Redesigning a minibinder against a Bacillaceae XRE-family regulator

The target is a transcriptional regulator with an XRE-family HTH domain, from Bacillaceae.

Target sequence: MSRDKQIGENFAALMRHYRAKSGLTLAELSEMTDISISYLSRIEKAERLCISVQVMTEIVKALNIPNDQVLEVLGLKDGETYERCEENK

Starting binder sequence: SHKLSKDNVEYLVKWLIDSYKEIIKNKKKKSNKTIADNLNLLIIIIKVLLKQLDQKDDEKFKYYKYELKKLLKKVEKEYKKVLKKIKKEQ

Computed backbone of the complex, before any changes:
């Protein structure tokens, strides 16, 4: 499975979760991010998988997504956390 | 969840470099505050990746650590310039 697909799908799920939590529509998110409604829809549906830091930042700031959730999408949180806890064995 | 492999690290390094180029390309189209936010998240991701590679202390990551440190210096320099511009706007 390609890395682009995994990151894109994980970010889409993260975006759906926090957008639902915030109660924002895609139209409202579009106004906050300067990203078109269609582009946001494609991201959220995992139809746009290669997401730059620029696009990710604008969505993350608008939805108040914590940085540790972004790191988890990138595979940087879980690996580090579990490896540190197990180093003393 | 993903574990650090040479292929995964290679992908992330390329992705971070390309993201920096995109931020710089779009600098004139975005506010300085937006550019600063973009560069800040980029710095956070680079630093976390470098920390994990340093903990592994594995020779297979030597080239990627070098590339990431070089990128981080560029991004931090640009971030400081943008912060100065924001301060002047106040």
């Amino acid at each position: 499975m390609s890395r682009d697909k995994q990151i894109g799908e994980n970010f889409a799920a993260l975006m759906r979760h926090y957008r639902a939590k915030s109660g924002l529509t895609l139209a409202e998110l579009s106004e906050m991010t300067d990203i078109s409604i269609s582009y946001l829809s494609r991201i959220e549906k995992a139809e746009r998988l290669c997401i730059s830091v620029q696009v990710m930042t604008e969505i993350v700031k608008a939805l108040n997504i914590p940085n540790d959730q972004v790191l988890e999408v990138l595979g940087l949180k879980d690996g580090e956390t579990y490896e540190r806890c197990e180093e003393n064995k | 969840s993903h574990k650090l492999s040479k292929d995964n690290v290679e992908y992330l390094v390329k992705w971070l470099i390309d993201s920096y180029k995109e931020i710089i390309k779009n600098k004139k189209k975005k506010s300085n505050k937006t550019i600063a936010d973009n560069l800040n998240l980029l710095i956070i991701i680079i630093k976390v990746l470098l920390k994990q590679l340093d903990q592994k202390d594995d020779e297979k990551f030597k080239y990627y650590k070098y590339e990431l440190k070089k990128l981080l210096k560029k991004v931090e320099k640009e971030y400081k310039k943008v912060l100065k511009k924001i301060k002047k706007e106040q």

Every structure and binding outcome here is a computer prediction, not a measurement.

The first mutant makes two substitutions in the starting binder, Ser19Asp and Asn26Tyr. Ser19 hydrogen-bonds to the backbone of target Val53, and Asn26 to target Gln54. The mutant comes out behind in the prediction, so the starting design remains the current lead. Asp19 keeps the backbone bond, but Tyr26 finds no steady partner, and binder Lys30 loses its salt bridge to target Glu58. A carboxylate may be costly beside a nonpolar valine, though either substitution could be responsible.

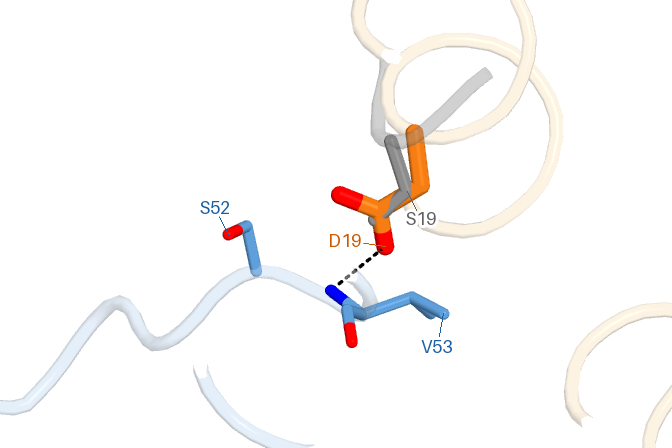
Ser19Asp beside target Ser52 and Val53, with the old side chain gray, the new one orange and target residues blue. Here and below, any dashes link polar atoms that lie close in one sampled model; the text counts only contacts that most of the models share.

Next come Asn8Asp and Thr34Arg. Asn8 rests against target Arg3, while Thr34 only grazes target Glu58. The predicted effect is positive, and both substitutions enter the current lead. Asp8 forms a salt bridge with Arg3, and Arg34 bridges to target Asp34 and Glu58 while hydrogen-bonding to the backbone of target Thr33. Pairing opposite charges at both sites probably explains the gain, but their shares cannot be separated.

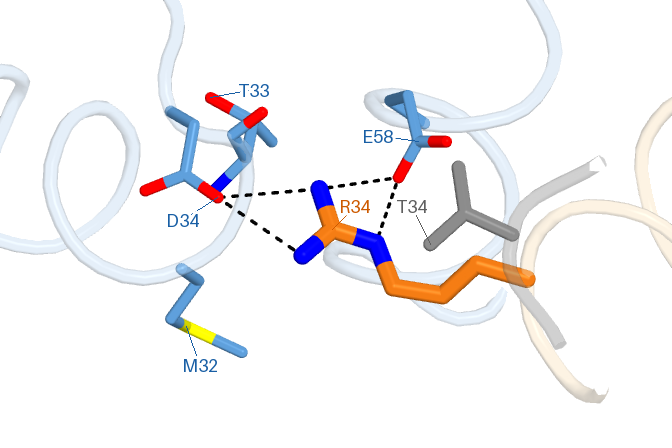
Thr34Arg with target Met32, Thr33, Asp34 and Glu58.

Ile23Ser and Asn26Leu replace two residues lying against target Gln54, with Asn26 also hydrogen-bonding to it. The prediction is essentially unchanged, and neither is kept. Ser23 hardly reaches Gln54, and Leu26 touches it without a hydrogen bond, which suggests that this bond is dispensable.

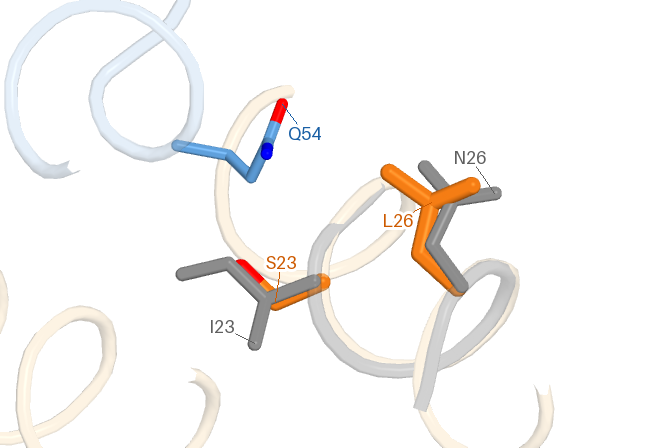
Asn26Leu and Ile23Ser around target Gln54.

Leu42Tyr changes a residue that contacts target Val53, and its companion Lys51Leu changes one with no lasting target contact. This pair falls behind the current lead in the prediction. Tyr42 still meets Val53 and Leu51 remains unengaged, while binder Trp15 loses touch with target Ser52 and binder Glu22 loses a hydrogen bond to target Gln54. The larger tyrosine may crowd this patch, although removing the lysine could also matter.

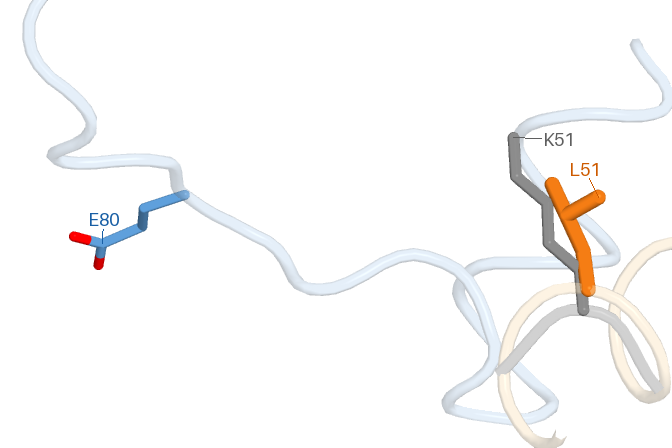
Lys51Leu, shown with target Glu80.

The next mutant carries Val48Thr and Gln52Asn. Val48 sits against target Leu71 and Leu76, and Gln52 both touches Leu76 and hydrogen-bonds to its backbone. It comes out about level with the current lead, which stays. Thr48 reaches both leucines, probably because threonine is shaped much like valine. The shorter Asn52 gives up the packing but preserves the backbone bond.

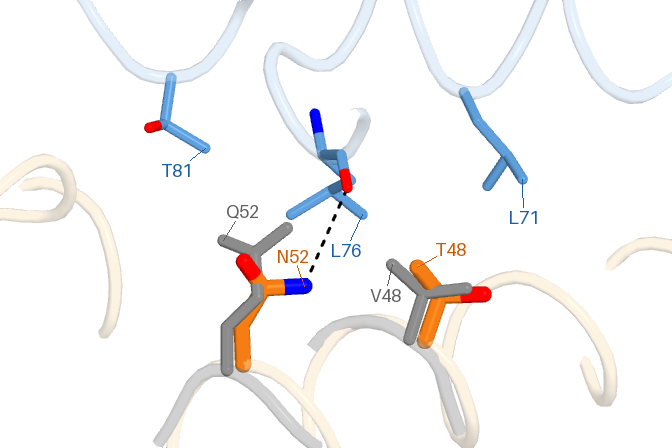
Val48Thr and Gln52Asn near target Leu71, Leu76 and Thr81.

Arg34Thr is paired with Asn38Lys. Arg34 makes salt bridges to target Asp34 and Glu58, while Asn38 contacts target Gln54 and Thr57 and hydrogen-bonds to Glu58. Here the predicted effect is negative, and the pair is dropped. Lys38 makes its own salt bridge to Glu58, but Thr34 only brushes that residue, and the links to target Asp34 and Thr33 disappear. The lysine apparently cannot replace the arginine's wider network.

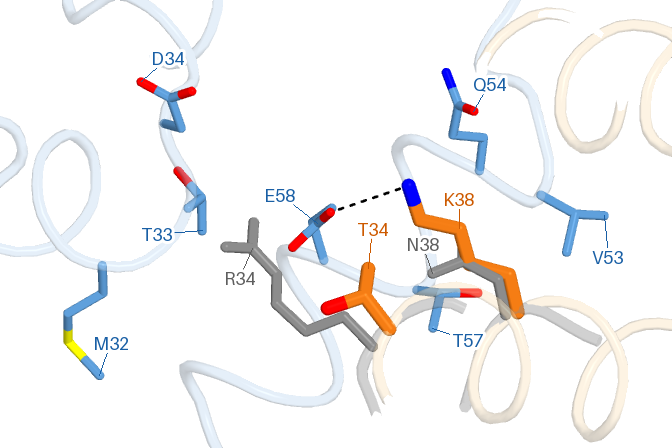
Asn38Lys and Arg34Thr with target Thr33, Asp34, Gln54, Thr57 and Glu58.

Asn38Phe replaces the same asparagine, beside target Gln54, Thr57 and Glu58, while Val75Ala alters a residue in the binder's third helix with no steady target contact. The mutant comes out ahead in the prediction and becomes the current lead. Phe38 cannot make the side-chain hydrogen bond, but it lies across all three target residues, and binder Arg34 now also presses against Glu58. A broad ring plausibly covers the carbon-rich parts of these polar side chains well, though an indirect contribution from Ala75 is possible.

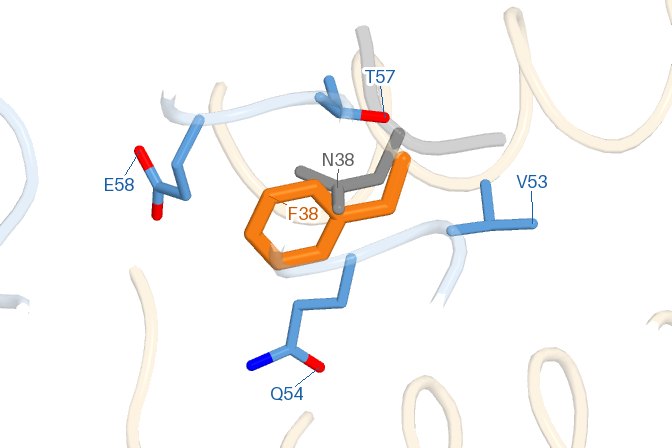
Asn38Phe with target Val53, Gln54, Thr57 and Glu58.

His2Pro and Ile23Met alter two marginal contacts: His2 skims target Arg3 and Gly75, and Ile23 now only just reaches target Gln54. The predicted effect is neutral, so neither is adopted. Pro2 has no stable partner. Met23 settles against Gln54, but binder Glu22 and Asn26 lose their hydrogen bonds to the target. These changes may cancel, or each may matter little.

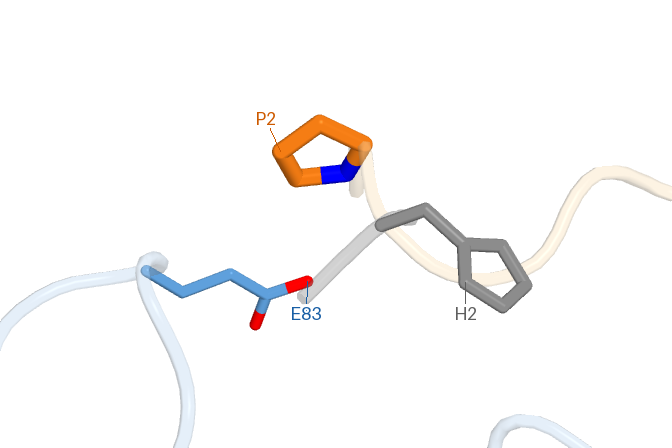
His2Pro with target Glu83, the old binder overlaid on the new pose.

Ser1Asn comes with Ser19Thr. Ser1 lightly touches target Asp78 and Glu80, whereas Ser19 nestles against target Val53 and bonds to its backbone. The prediction puts this mutant far behind the current lead. Asn1 makes no steady contact, and Thr19 stays against Val53 but lacks the hydrogen bond. Since Ser1 is so peripheral, the likelier cause is a poor fit of threonine's extra methyl group.

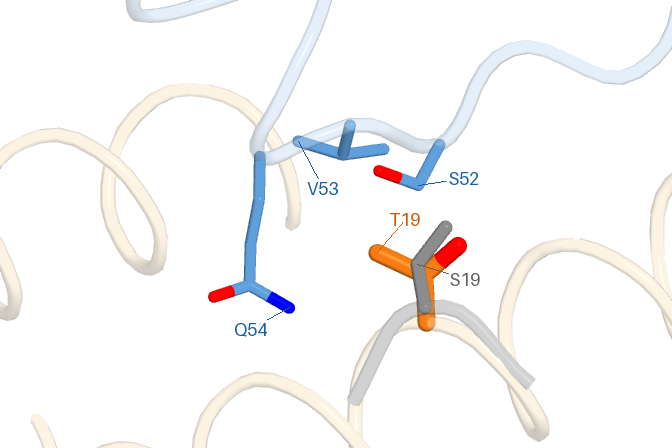
Ser19Thr beside target Ser52, Val53 and Gln54.

Another mutant combines His2Ile, at the faint contact with target Arg3 and Gly75, and Lys51Tyr, where the lysine has no regular partner. Predicted binding scarcely moves, and the current lead stands. Ile2 lies along target Leu76, Lys77 and Asp78, and Tyr51 reaches target Thr81. However, binder Gln52 loses its hold on Leu76, perhaps offsetting the added contacts.

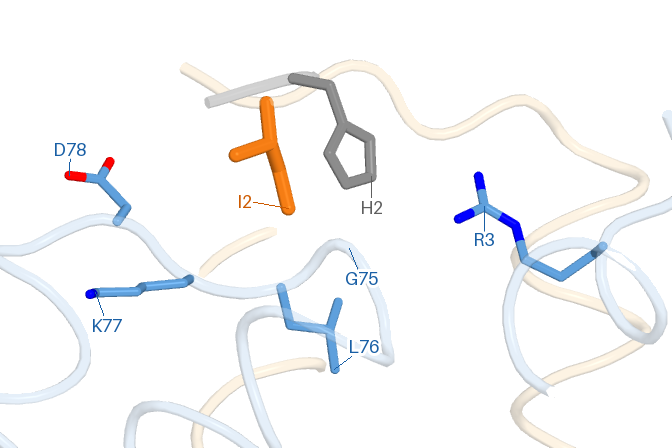
His2Ile with target Arg3, Gly75, Leu76, Lys77 and Asp78.

Phe38His and Gln55Ile follow. Phe38 covers target Gln54, Thr57 and Glu58, while Gln55 makes no consistent contact. The mutant roughly ties with the current lead and is set aside. His38 rests on Gln54 and Thr57 and hydrogen-bonds to Glu58, and Ile55 stays unengaged. A smaller, more polar ring seems able to do phenylalanine's job.

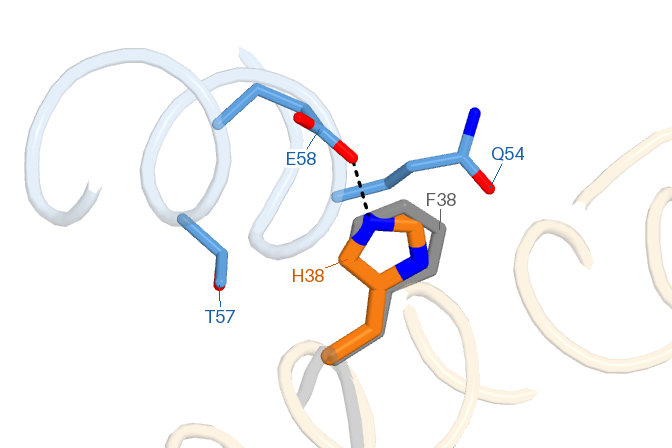
Phe38His against target Gln54, Thr57 and Glu58.

Ser19Thr appears again, now with Phe38Thr, altering both the serine bonded to target Val53 and the ring over target Gln54, Thr57 and Glu58. The predicted effect is negative, and neither is retained. Thr38 touches Val53, Gln54 and Thr57 but no longer Glu58. Thr19 keeps the backbone bond this time, so threonine does not always break it. Added bulk at binder position 19, the missing ring, or both may account for the decline.

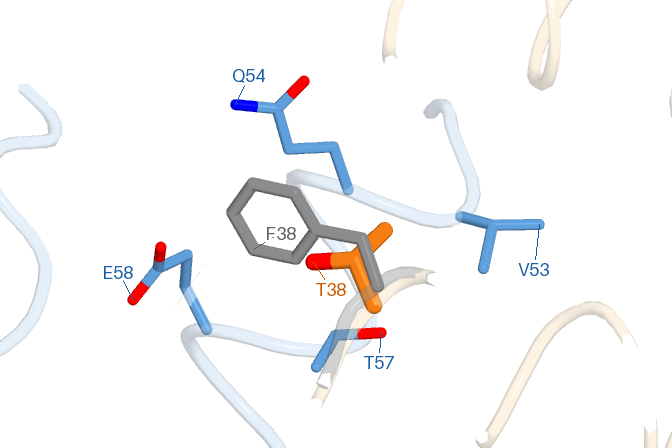
Phe38Thr with target Val53, Gln54, Thr57 and Glu58.

Tyr11Asp and Leu16Tyr both fall in the binder's first helix. Tyr11 lies across target Arg3, Asp4 and Ile7, and Leu16 has only a glancing contact with target Val53. This mutant comes out far behind in the prediction and is discarded. Asp11 hardly meets Asp4, Tyr16 merely skims target Leu76, and binder Leu4 loses contact with that leucine. Removing the ring and placing a negative charge near Asp4 is the likely problem, although Tyr16 may add to it.

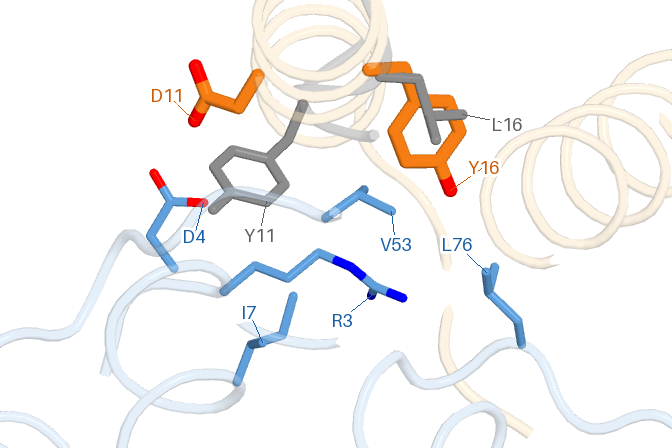
Tyr11Asp and Leu16Tyr with target Arg3, Asp4, Ile7, Val53 and Leu76.

In the binder's second helix, Phe38Leu replaces the ring on target Gln54, Thr57 and Glu58, and Leu49Ile changes a neighbor of target Leu76. The predicted effect is strongly negative, leaving the current lead in place. Leu38 no longer reaches Glu58. Ile49 still touches Leu76, but binder Gln52 stops packing there, and binder Leu41 parts from target Val53. Losing the flat ring or adding a beta-branched residue may shift how the helix sits, though these modest contact changes do not fully explain so large a drop.

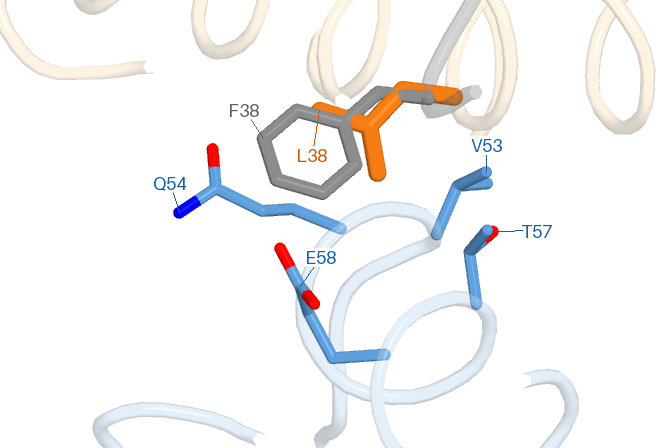
Phe38Leu with target Val53, Gln54, Thr57 and Glu58.

Gln52Lys and Gln55Lys replace two glutamines, the first touching target Leu76 and bonding to its backbone, the second lacking a steady partner. The prediction shows no clear difference, so the glutamines stay. Lys52 preserves both interactions and adds a salt bridge to target Asp78, while Lys55 stays free and binder Leu49 loses contact with Leu76. The bridge may be too exposed to water to add much.

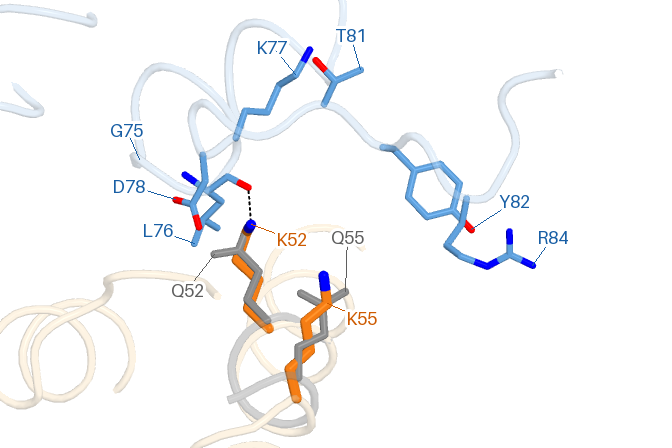
Gln52Lys and Gln55Lys with target residues including Leu76, Lys77 and Asp78.

Leu4Arg and Phe38Tyr change a loop residue resting on target Leu76 and the ring spanning target Gln54, Thr57 and Glu58. The mutant comes out about even in the prediction and is not carried forward. Arg4 trades the leucine contact for a hydrogen bond to the backbone of target Gly75. Tyr38 keeps the ring's contacts and hydrogen-bonds to Glu58, again suggesting that the ring matters more than its polarity.

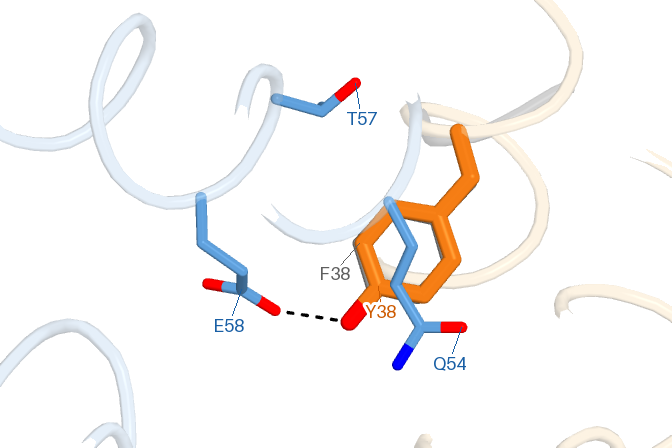
Phe38Tyr against target Gln54, Thr57 and Glu58.

The best design overall carries Asn8Asp, Thr34Arg, Asn38Phe and Val75Ala. It comes out far ahead of the start in the prediction, and its interface is modelled with confidence.

Final binder sequence: SHKLSKDDVEYLVKWLIDSYKEIIKNKKKKSNKRIADFLNLLIIIIKVLLKQLDQKDDEKFKYYKYELKKLLKKAEKEYKKVLKKIKKEQ

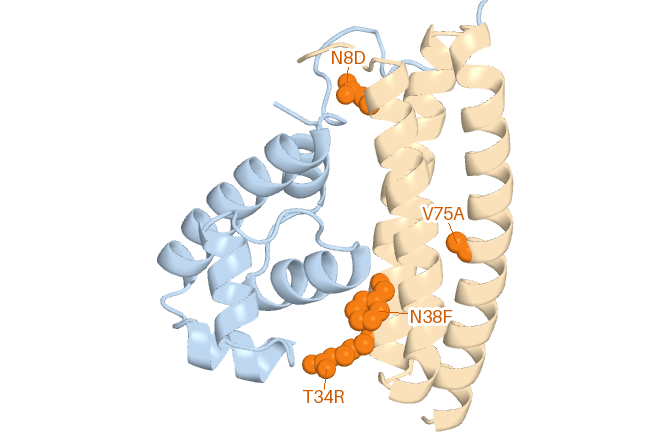
The whole final complex, with the target pale blue, the binder pale orange and side chains that differ from the start as orange spheres.

Against this target, the predictions favor a nonpolar center flanked by complementary charges. Binder Trp15, Leu41, Leu42, Ile45, Val48 and Leu49 together cover target Val53, Met56, Leu71, Leu74 and Leu76, although Trp15, Leu41 and Ile45 are never varied. Around that center, the preferred binder has an acid at position 8 for target Arg3 and an arginine at 34 for target Asp34 and Glu58. It keeps tyrosine at 11 over target Arg3, Asp4 and Ile7, and a small serine at 19 for the backbone of target Val53. At 38 it has an aromatic ring over target Gln54, Thr57 and Glu58, with phenylalanine, histidine and tyrosine faring alike.

Because the substitutions come in pairs, the cautions are inferences. The predictions argue against aspartate at binder position 11, aspartate or threonine at 19, threonine at 34, non-aromatic residues at 38, tyrosine at 42 and possibly isoleucine at 49. Binder positions 2, 4, 23, 52 and 55 tolerate the changes tried, but new contacts along these edges bring no predicted gain.